# Fitting a nanobody to a Vibrio cholerae dehydratase

How do you grip a surface where a phenylalanine sits among glutamates, an arginine and stretches of polar loop backbone? A binder has to cover the greasy ring while giving the polar groups around it suitable partners. That was the problem posed by a site on the putative pterin-4-alpha-carbinolamine dehydratase of Vibrio cholerae serotype O1.

Here is the target: MLDELRCEACSAGAIGLTSEEQQQLLSELDGWALIHRDGIAQLEKRYRFKNFKQAWAFSNQIAELAEQEFHNPAILLEWGNVTVTWWSHSIKGLHKNDFICAAKCDALT

And here is the starting nanobody: DVQLVESGGGLVQAGGSLRLSCAASGFSISTNRVYWGRQAPGKGREWVSDIYPKNDKAYYASSVKGRFTISRDNAKNTLYLQMNNLKPEDTALYYCVKATRIDRDRWEEVWGQGTQVTVSS

Computed backbone of the complex, before any changes:
Amino acid sequence: MLDELRCEACSAGAIGLTSEEQQQLLSELDGWALIHRDGIAQLEKRYRFKNFKQAWAFSNQIAELAEQEFHNPAILLEWGNVTVTWWSHSIKGLHKNDFICAAKCDALT
Amino acid sequence: DVQLVESGGGLVQAGGSLRLSCAASGFSISTNRVYWGRQAPGKGREWVSDIYPKNDKAYYASSVKGRFTISRDNAKNTLYLQMNNLKPEDTALYYCVKATRIDRDRWEEVWGQGTQVTVSS
């Protein structure tokens, strides 16, 4: 469902999601955590792989997805792990776009 | 000079079909993000359909999925929206929109003048 949507432009007055909206959208994802880093709500998941080459290939798929959606995550590439963190920089928190992109990441696996 | 000129709107009975065109000038649709949106009277703008320029993968709002088909003709620099099985709730001013990335998660949009679609019951 979410993975079939497109990210939309955040207008200069865009409002972040309520806690109830965040929990409803989070329930549509598998294995994503809602965290706070420096007071900013973020959506984070760690993907595991056999080796660095597989993790590297996945990180490139995430980067391409980010370019297509005009929305970028933090990507941490390690041996056998890729940690992907989504948030909306312009609102310093979570927007529906972050959940859309999280779902699209899962569809890559 | 970026311009987007929509055409093909009109009055149609419910269940009918229309094909909208968006003629773009001042840029190439083969390398730029251009999508369809609409605005019903008294309502906010709504994203309708998008197509990725790199691989032509198409996306649709749930309210139109299965009824509308987006396509483009790069040689004519024109974006299309085939609208089938039209419903009264599809009545709106339809725009094509050019999106240009300006920052990490921000982009600028240029909207055409729009073409009116009115669906009677």

Nobody measured binding here; all the structures and outcomes came from computational prediction. Numbering runs sequentially along each chain, with no antibody scheme.

At the start, the binder's CDR3 lay across target F70 and reached H89 and S90, while CDR2 met target R6 and the helix carrying E64 and Q68. Each mutant was built on the best design so far, the incumbent, and compared with it.

## T to H at position 100

This CDR3 mutant scored level with the starting design, so threonine stayed. Both side chains only grazed target F70. The larger ring found no new partner, which suggests that this position contributed little directly.

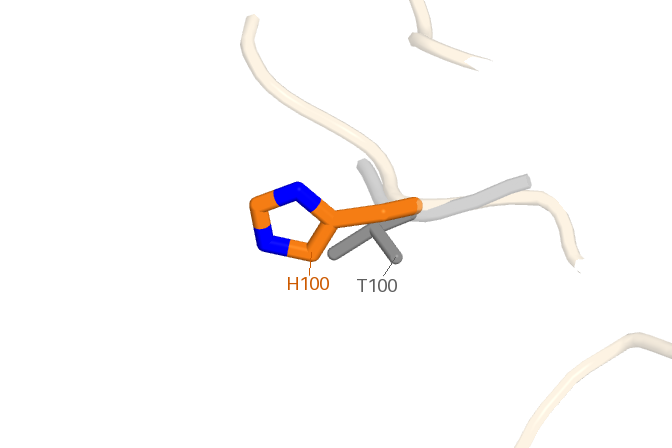
T to H at position 100, with no target residue near enough to draw; close-ups show old side chains in gray, new ones in orange and target residues in blue. Here and below, any dashes link polar atoms that lie close in one sampled model; only those that persist from model to model count as bonds in the text.

## W to I at position 107

Isoleucine probably scored below the incumbent and was dropped. The CDR3 tryptophan had rested against target E8, A9 and F70, and isoleucine kept A9 and F70 but lost E8. A compact, branched side chain may have covered this patch less well than a broad ring.

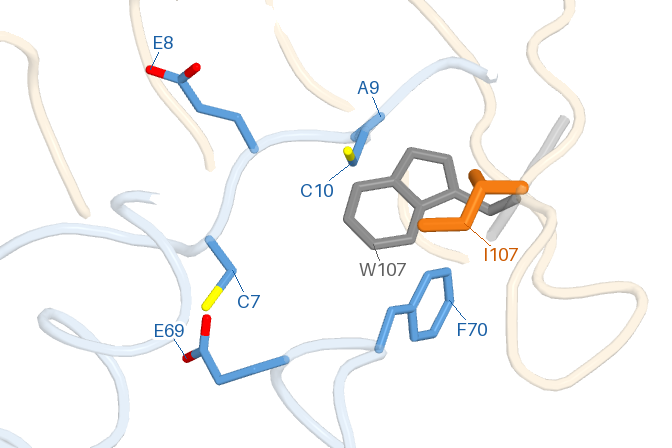
W to I at position 107, with target E8, A9 and F70.

## R to Q at position 104

This mutant scored above the starting design and became the incumbent. The CDR3 arginine had leaned on target H89 and hydrogen-bonded to it. Glutamine stayed against H89, and formed hydrogen bonds to target H71 and the backbone of N72, W87 and H89. An amide both donates and accepts hydrogen bonds, which suits exposed backbone, although the gain could also have come from simply removing a long, positive side chain.

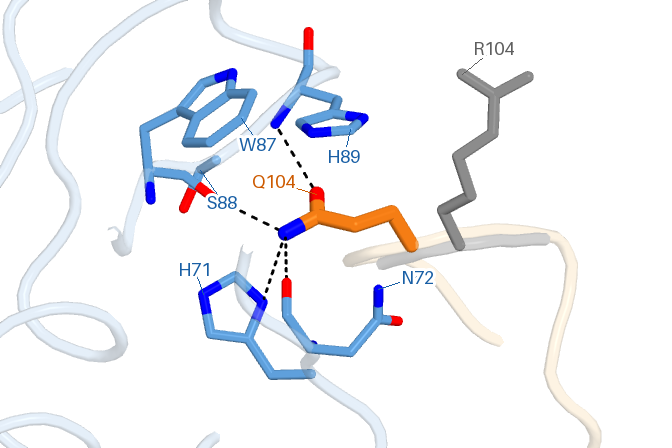
R to Q at position 104, with target H71, N72, W87 and H89.

## R to Q at position 33

Glutamine in CDR1 scored below the incumbent. You might have expected otherwise, since binder R33 sat near another positive charge, target R6. Glutamine removed that pairing and still touched target F70, but binder D50 stopped packing against R6. Perhaps the arginine helped to organize its neighbours.

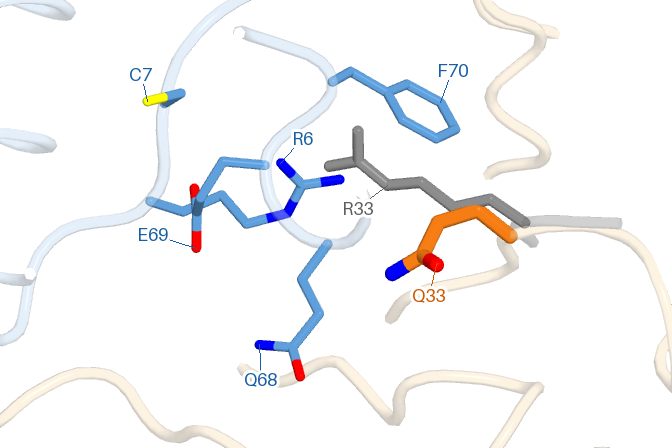
R to Q at position 33, with target R6 and F70.

## R to K at position 101, Q to Y at 104, R to Q at 106

Together, these CDR3 substitutions scored below the incumbent. Lysine held on to target F70 and N72 but lacked arginine's salt bridge to E67. Tyrosine lay against target H89 without glutamine's hydrogen bonds, and position 106 still met target S90. Lost polar contacts were a plausible cause, but this mutant could not apportion the blame.

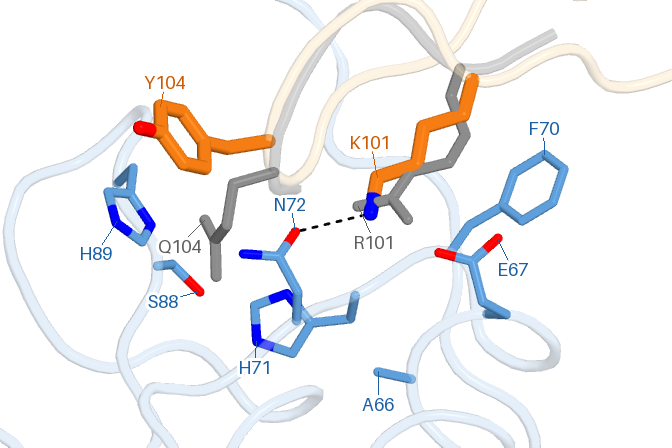
Q to Y at position 104 and R to K at 101, with target E67, F70, N72 and H89.

## W to R at position 107

With arginine here, the design scored below the incumbent. Tryptophan had covered target C7, E8, A9 and F70. Arginine covered only A9 and F70, adding hydrogen bonds to the backbone of C7 and E69. In this setting, those bonds apparently did not repay the loss of the ring.

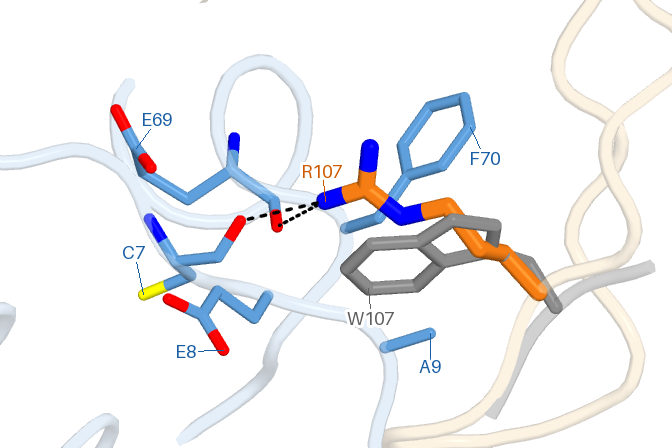
W to R at position 107, with target C7, A9, E69 and F70.

## A to F at position 99

This mutant scored far below the incumbent. The CDR3 alanine had set its methyl group against target F70. With phenylalanine, the prediction gave no reliable arrangement of the complex, so there were no new contacts to read. The likeliest inference is that the added ring crowded the space F70 needed.

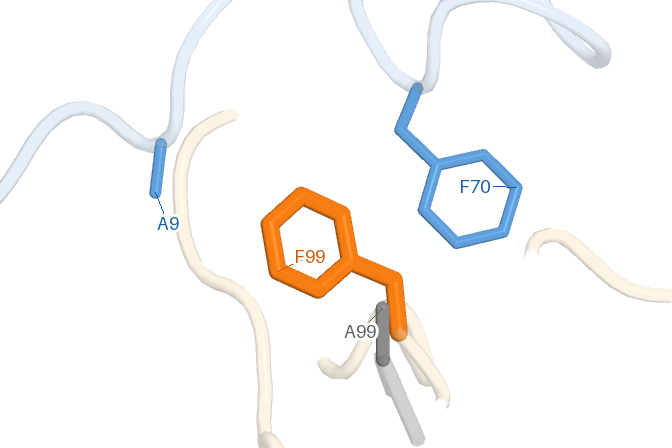
A to F at position 99, with target A9 and F70.

## Y to L at position 59

Leucine in CDR2 scored below the incumbent. Tyrosine's hydrogen bond to target Q68 gave way to packing against target E4 and R6. A flat, polar ring may have suited these charged surroundings better than a branched hydrocarbon, though the contacts did not settle it.

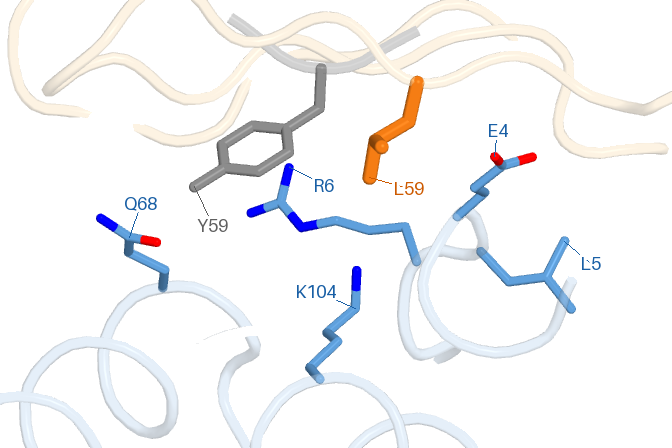
Y to L at position 59, with target E4, R6 and Q68.

## K to Y at position 54

The mutant scored about even with the incumbent and was not kept. The CDR2 lysine had formed a salt bridge with target E64, whereas tyrosine found no lasting partner. That bridge therefore seemed dispensable, as ion pairs competing with water often are.

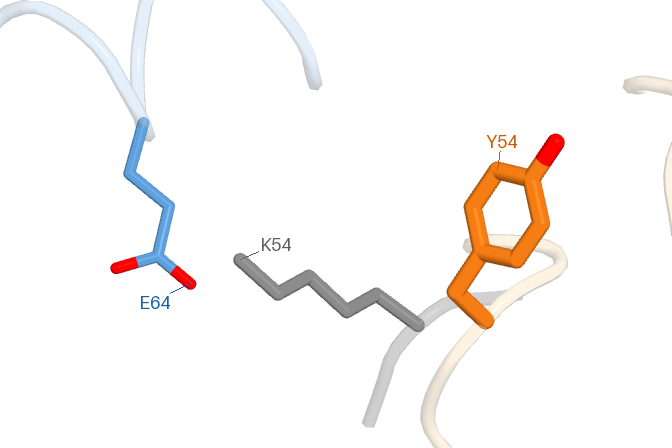
K to Y at position 54, with target E64.

## W to Q at position 107

Glutamine scored below tryptophan. It still touched target A9 and F70, but replaced the packing on C7 and E8 with hydrogen bonds to their backbone. Binder Q104 also lost its side-chain bonds to the target backbone, so removing the ring may have shifted more of CDR3.

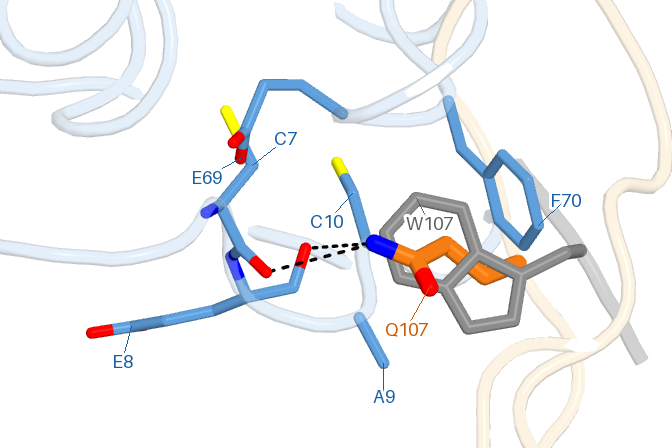
W to Q at position 107, with target C7, E8, A9 and F70.

## R to L at position 33

This substitution scored below the incumbent. Leucine preserved the contact with target F70, yet binder D50 no longer packed against target R6, and binder K54 lost its bridge to target E64. Neither a polar nor a greasy neutral replacement had matched arginine, suggesting that it offered more than contact with F70.

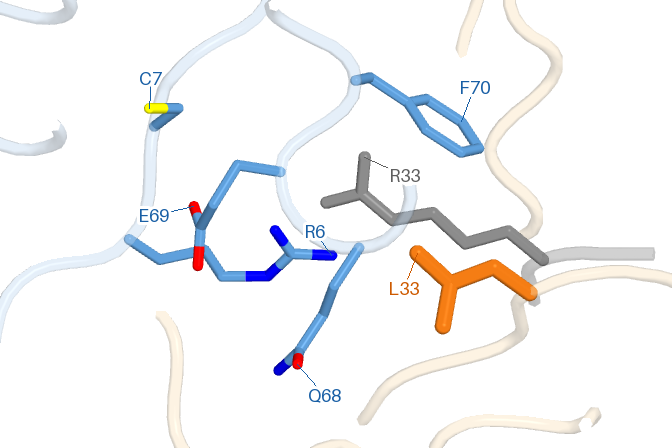
R to L at position 33, with target R6 and F70.

## W to M at position 107

Methionine scored below the incumbent. It reached target E8, A9 and F70 but missed C7, and the side chain of binder Q104 again let go of the target backbone. Being hydrophobic was apparently not enough for a flexible chain to stand in for the rigid indole.

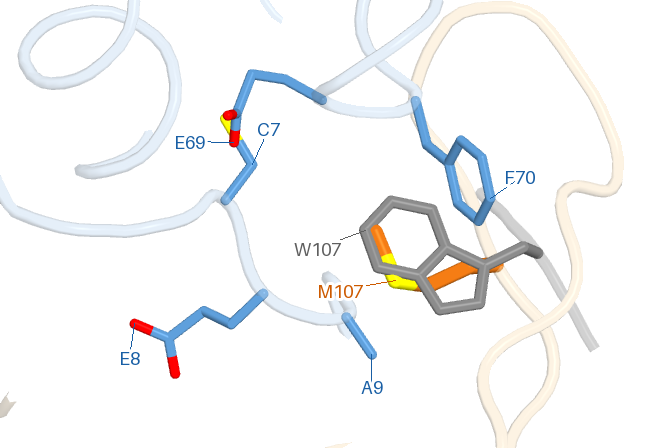
W to M at position 107, with target C7, E8, A9 and F70.

## K to N at position 54, R to N at 106, W to Y at 107

This combination scored below the incumbent. Position 54 traded its bridge to target E64 for contact with Q68, and position 106 moved from target S90 to C10 and S11. Tyrosine covered target E8, A9 and F70 and bonded to the A9 backbone, but gave up C7. With so much moving, no single substitution could be held responsible.

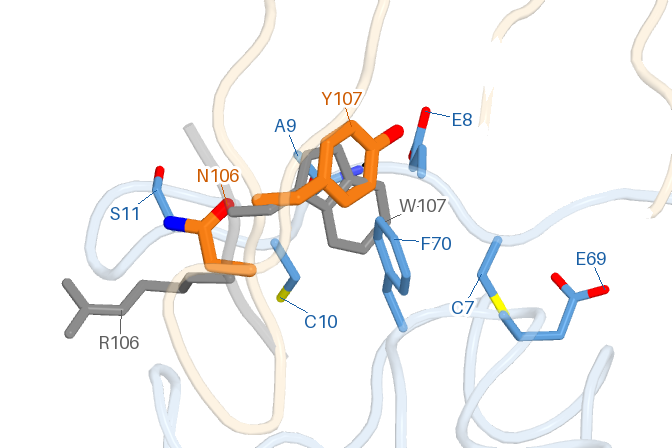
W to Y at position 107 and R to N at 106, with target A9, C10, S11 and F70.

## T to S at position 31, Q to R at 104, R to D at 106

The incumbent scored above this mutant and stayed. Position 31, in CDR1, had no stable target contact before or after. Arginine at 104 touched target H89 without glutamine's hydrogen bonds, and aspartate at 106 sat by target C10 and S11 instead of S90. Binder D105 also lost contacts with S90. Restoring arginine probably contributed, given the earlier comparison at 104, though the other substitutions may have too.

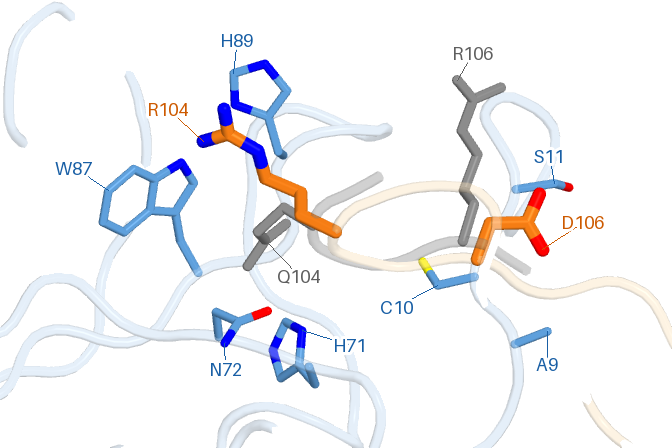
Q to R at position 104 and R to D at 106, with target C10, S11, H71 and H89.

## Q to Y at position 104

On its own, tyrosine scored on a par with glutamine, which was retained. It lay against target N72 and H89 with none of the amide's hydrogen bonds. So those bonds were not essential, and what glutamine and tyrosine shared may simply have been a lack of positive charge. This also pointed to position 101 or 106 in the earlier combination containing this tyrosine.

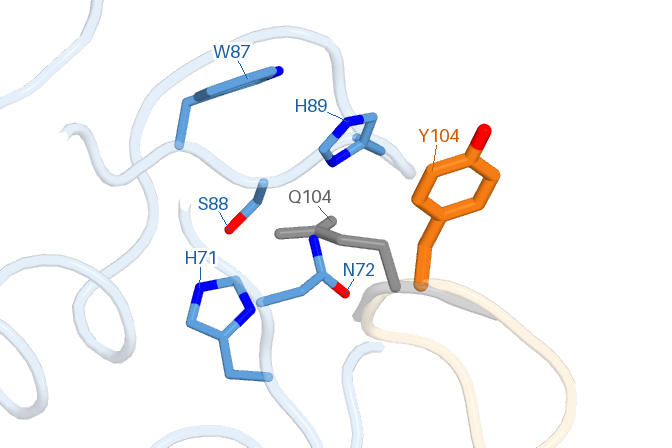
Q to Y at position 104, with target H71, N72 and H89.

## Y to H at position 59

Histidine scored much the same as the incumbent and was not adopted. Tyrosine's hydrogen bond to target Q68 disappeared, and histidine made no persistent contact. Losing that bond was therefore unlikely to explain leucine's result; a preference for a polar ring fitted both mutants.

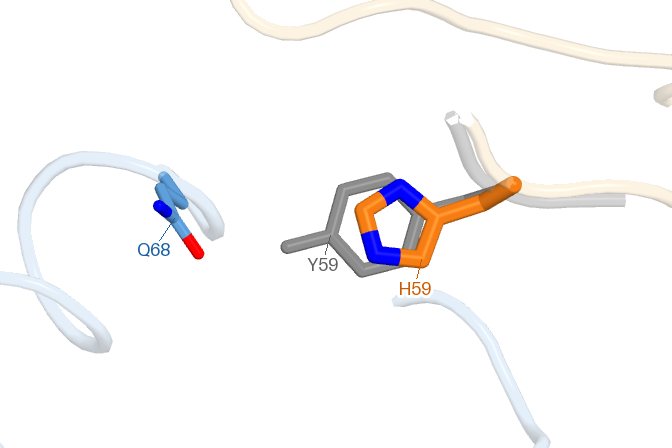
Y to H at position 59, with target Q68.

## R to I at position 33, D to H at 105, W to M at 107

These substitutions scored far below the incumbent. Binder R33 and W107 had both touched target F70, while binder D105 had hydrogen-bonded to target S90 and the backbone of H89 and S90. The mutant could not be placed on the target with confidence. Substitutions at 33 and 107 had already been costly alone, so the share due to histidine remained unknown.

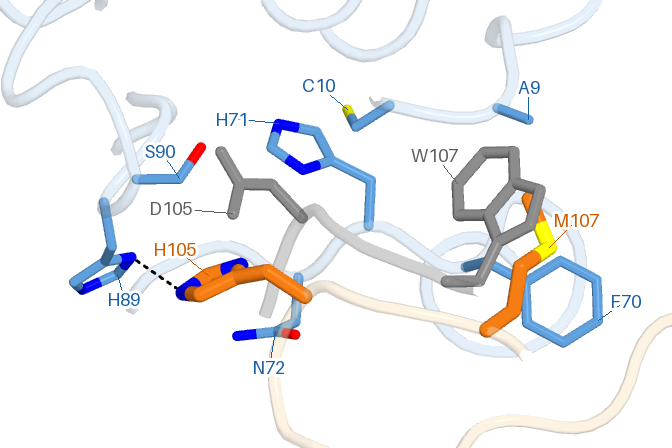
D to H at position 105 and W to M at 107, with target A9, F70, H89 and S90.

## P to T at position 53, K to S at 54, W to R at 107

This mutant scored above the incumbent, and all three substitutions were carried forward. Proline in CDR2 had made no lasting target contact, whereas threonine hydrogen-bonded to target Q68 through both backbone and side chain. Serine replaced the salt bridge to target E64 with a hydrogen bond, and nearby binder Y52 gained contacts with target R6 and E69. Arginine at 107 kept target A9 and F70 but lost C7 and E8.

Remember that this arginine, alone, had scored below tryptophan. The gain therefore probably depended on the CDR2 pair, perhaps because replacing proline freed the backbone and supplied hydrogen-bond donors. Neither member of that pair was tested separately.

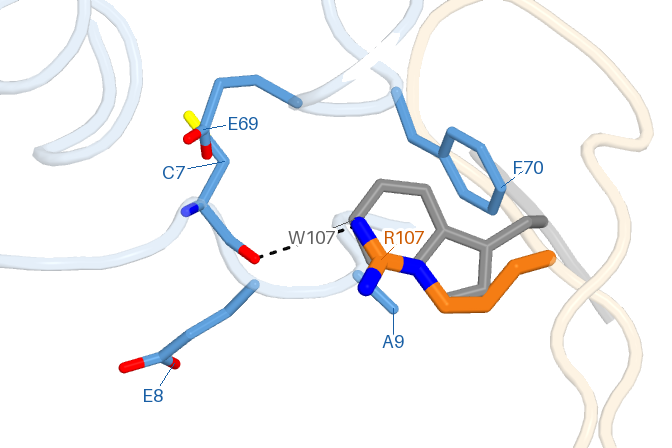
W to R at position 107, with target C7, E8, A9 and F70.

## N to D at position 55

Aspartate scored slightly above the incumbent and was kept. Neither residue at this CDR2 position made a stable target contact. Elsewhere, binder R101 exchanged its bridge to target E67 for a bond to the F70 backbone, and binder Q104 lost its bonds to the backbone of target N72 and W87. The contacts did not explain this small gain.

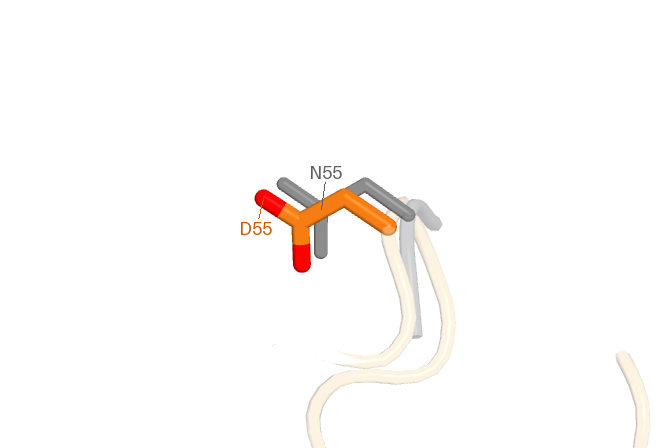
N to D at position 55, with no target residue near enough to draw.

## What this target wanted from a binder

The best design scored far above the start. It carried R to Q at position 104, P to T at 53, K to S at 54, W to R at 107 and N to D at 55, and its interface was predicted with confidence.

Here is its sequence: DVQLVESGGGLVQAGGSLRLSCAASGFSISTNRVYWGRQAPGKGREWVSDIYTSDDKAYYASSVKGRFTISRDNAKNTLYLQMNNLKPEDTALYYCVKATRIDQDRREEVWGQGTQVTVSS

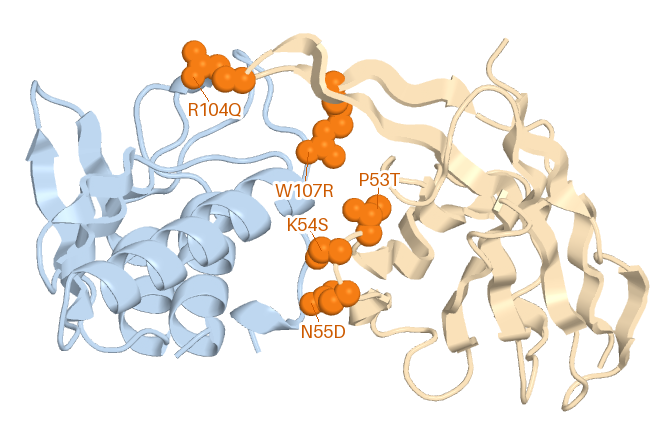
The whole final complex, with the target in pale blue, the binder in pale orange and side chains that differ from the start as orange spheres.

So what should you take away? The predictions favored surrounding target F70 with binder positions 33, 99, 101 and 107. They preferred a small residue at 99, and arginine at 33 despite the like charge nearby. Arginine at 101 also reached target N72, though it was never varied alone. At 107, tryptophan led the single replacements tried, and arginine was carried forward only alongside the CDR2 changes.

Along the target helix, the predictions favored small hydroxyl side chains at binder 53 and 54, taken together, facing target Q68 and E64, and slightly preferred aspartate at 55. Binder W47, D50, Y52 and Y59 gathered around target R6, with D50 supplying the opposite charge; of these, only 59 was varied, and it did best with a polar ring. Near target H89 and S90, neutral glutamine or tyrosine suited binder 104, beside the retained D105.

The things to avoid, by these predictions, were bulk at 99, arginine at 104, leucine at 59, and giving up the arginine at 33 merely because its charge looked out of place.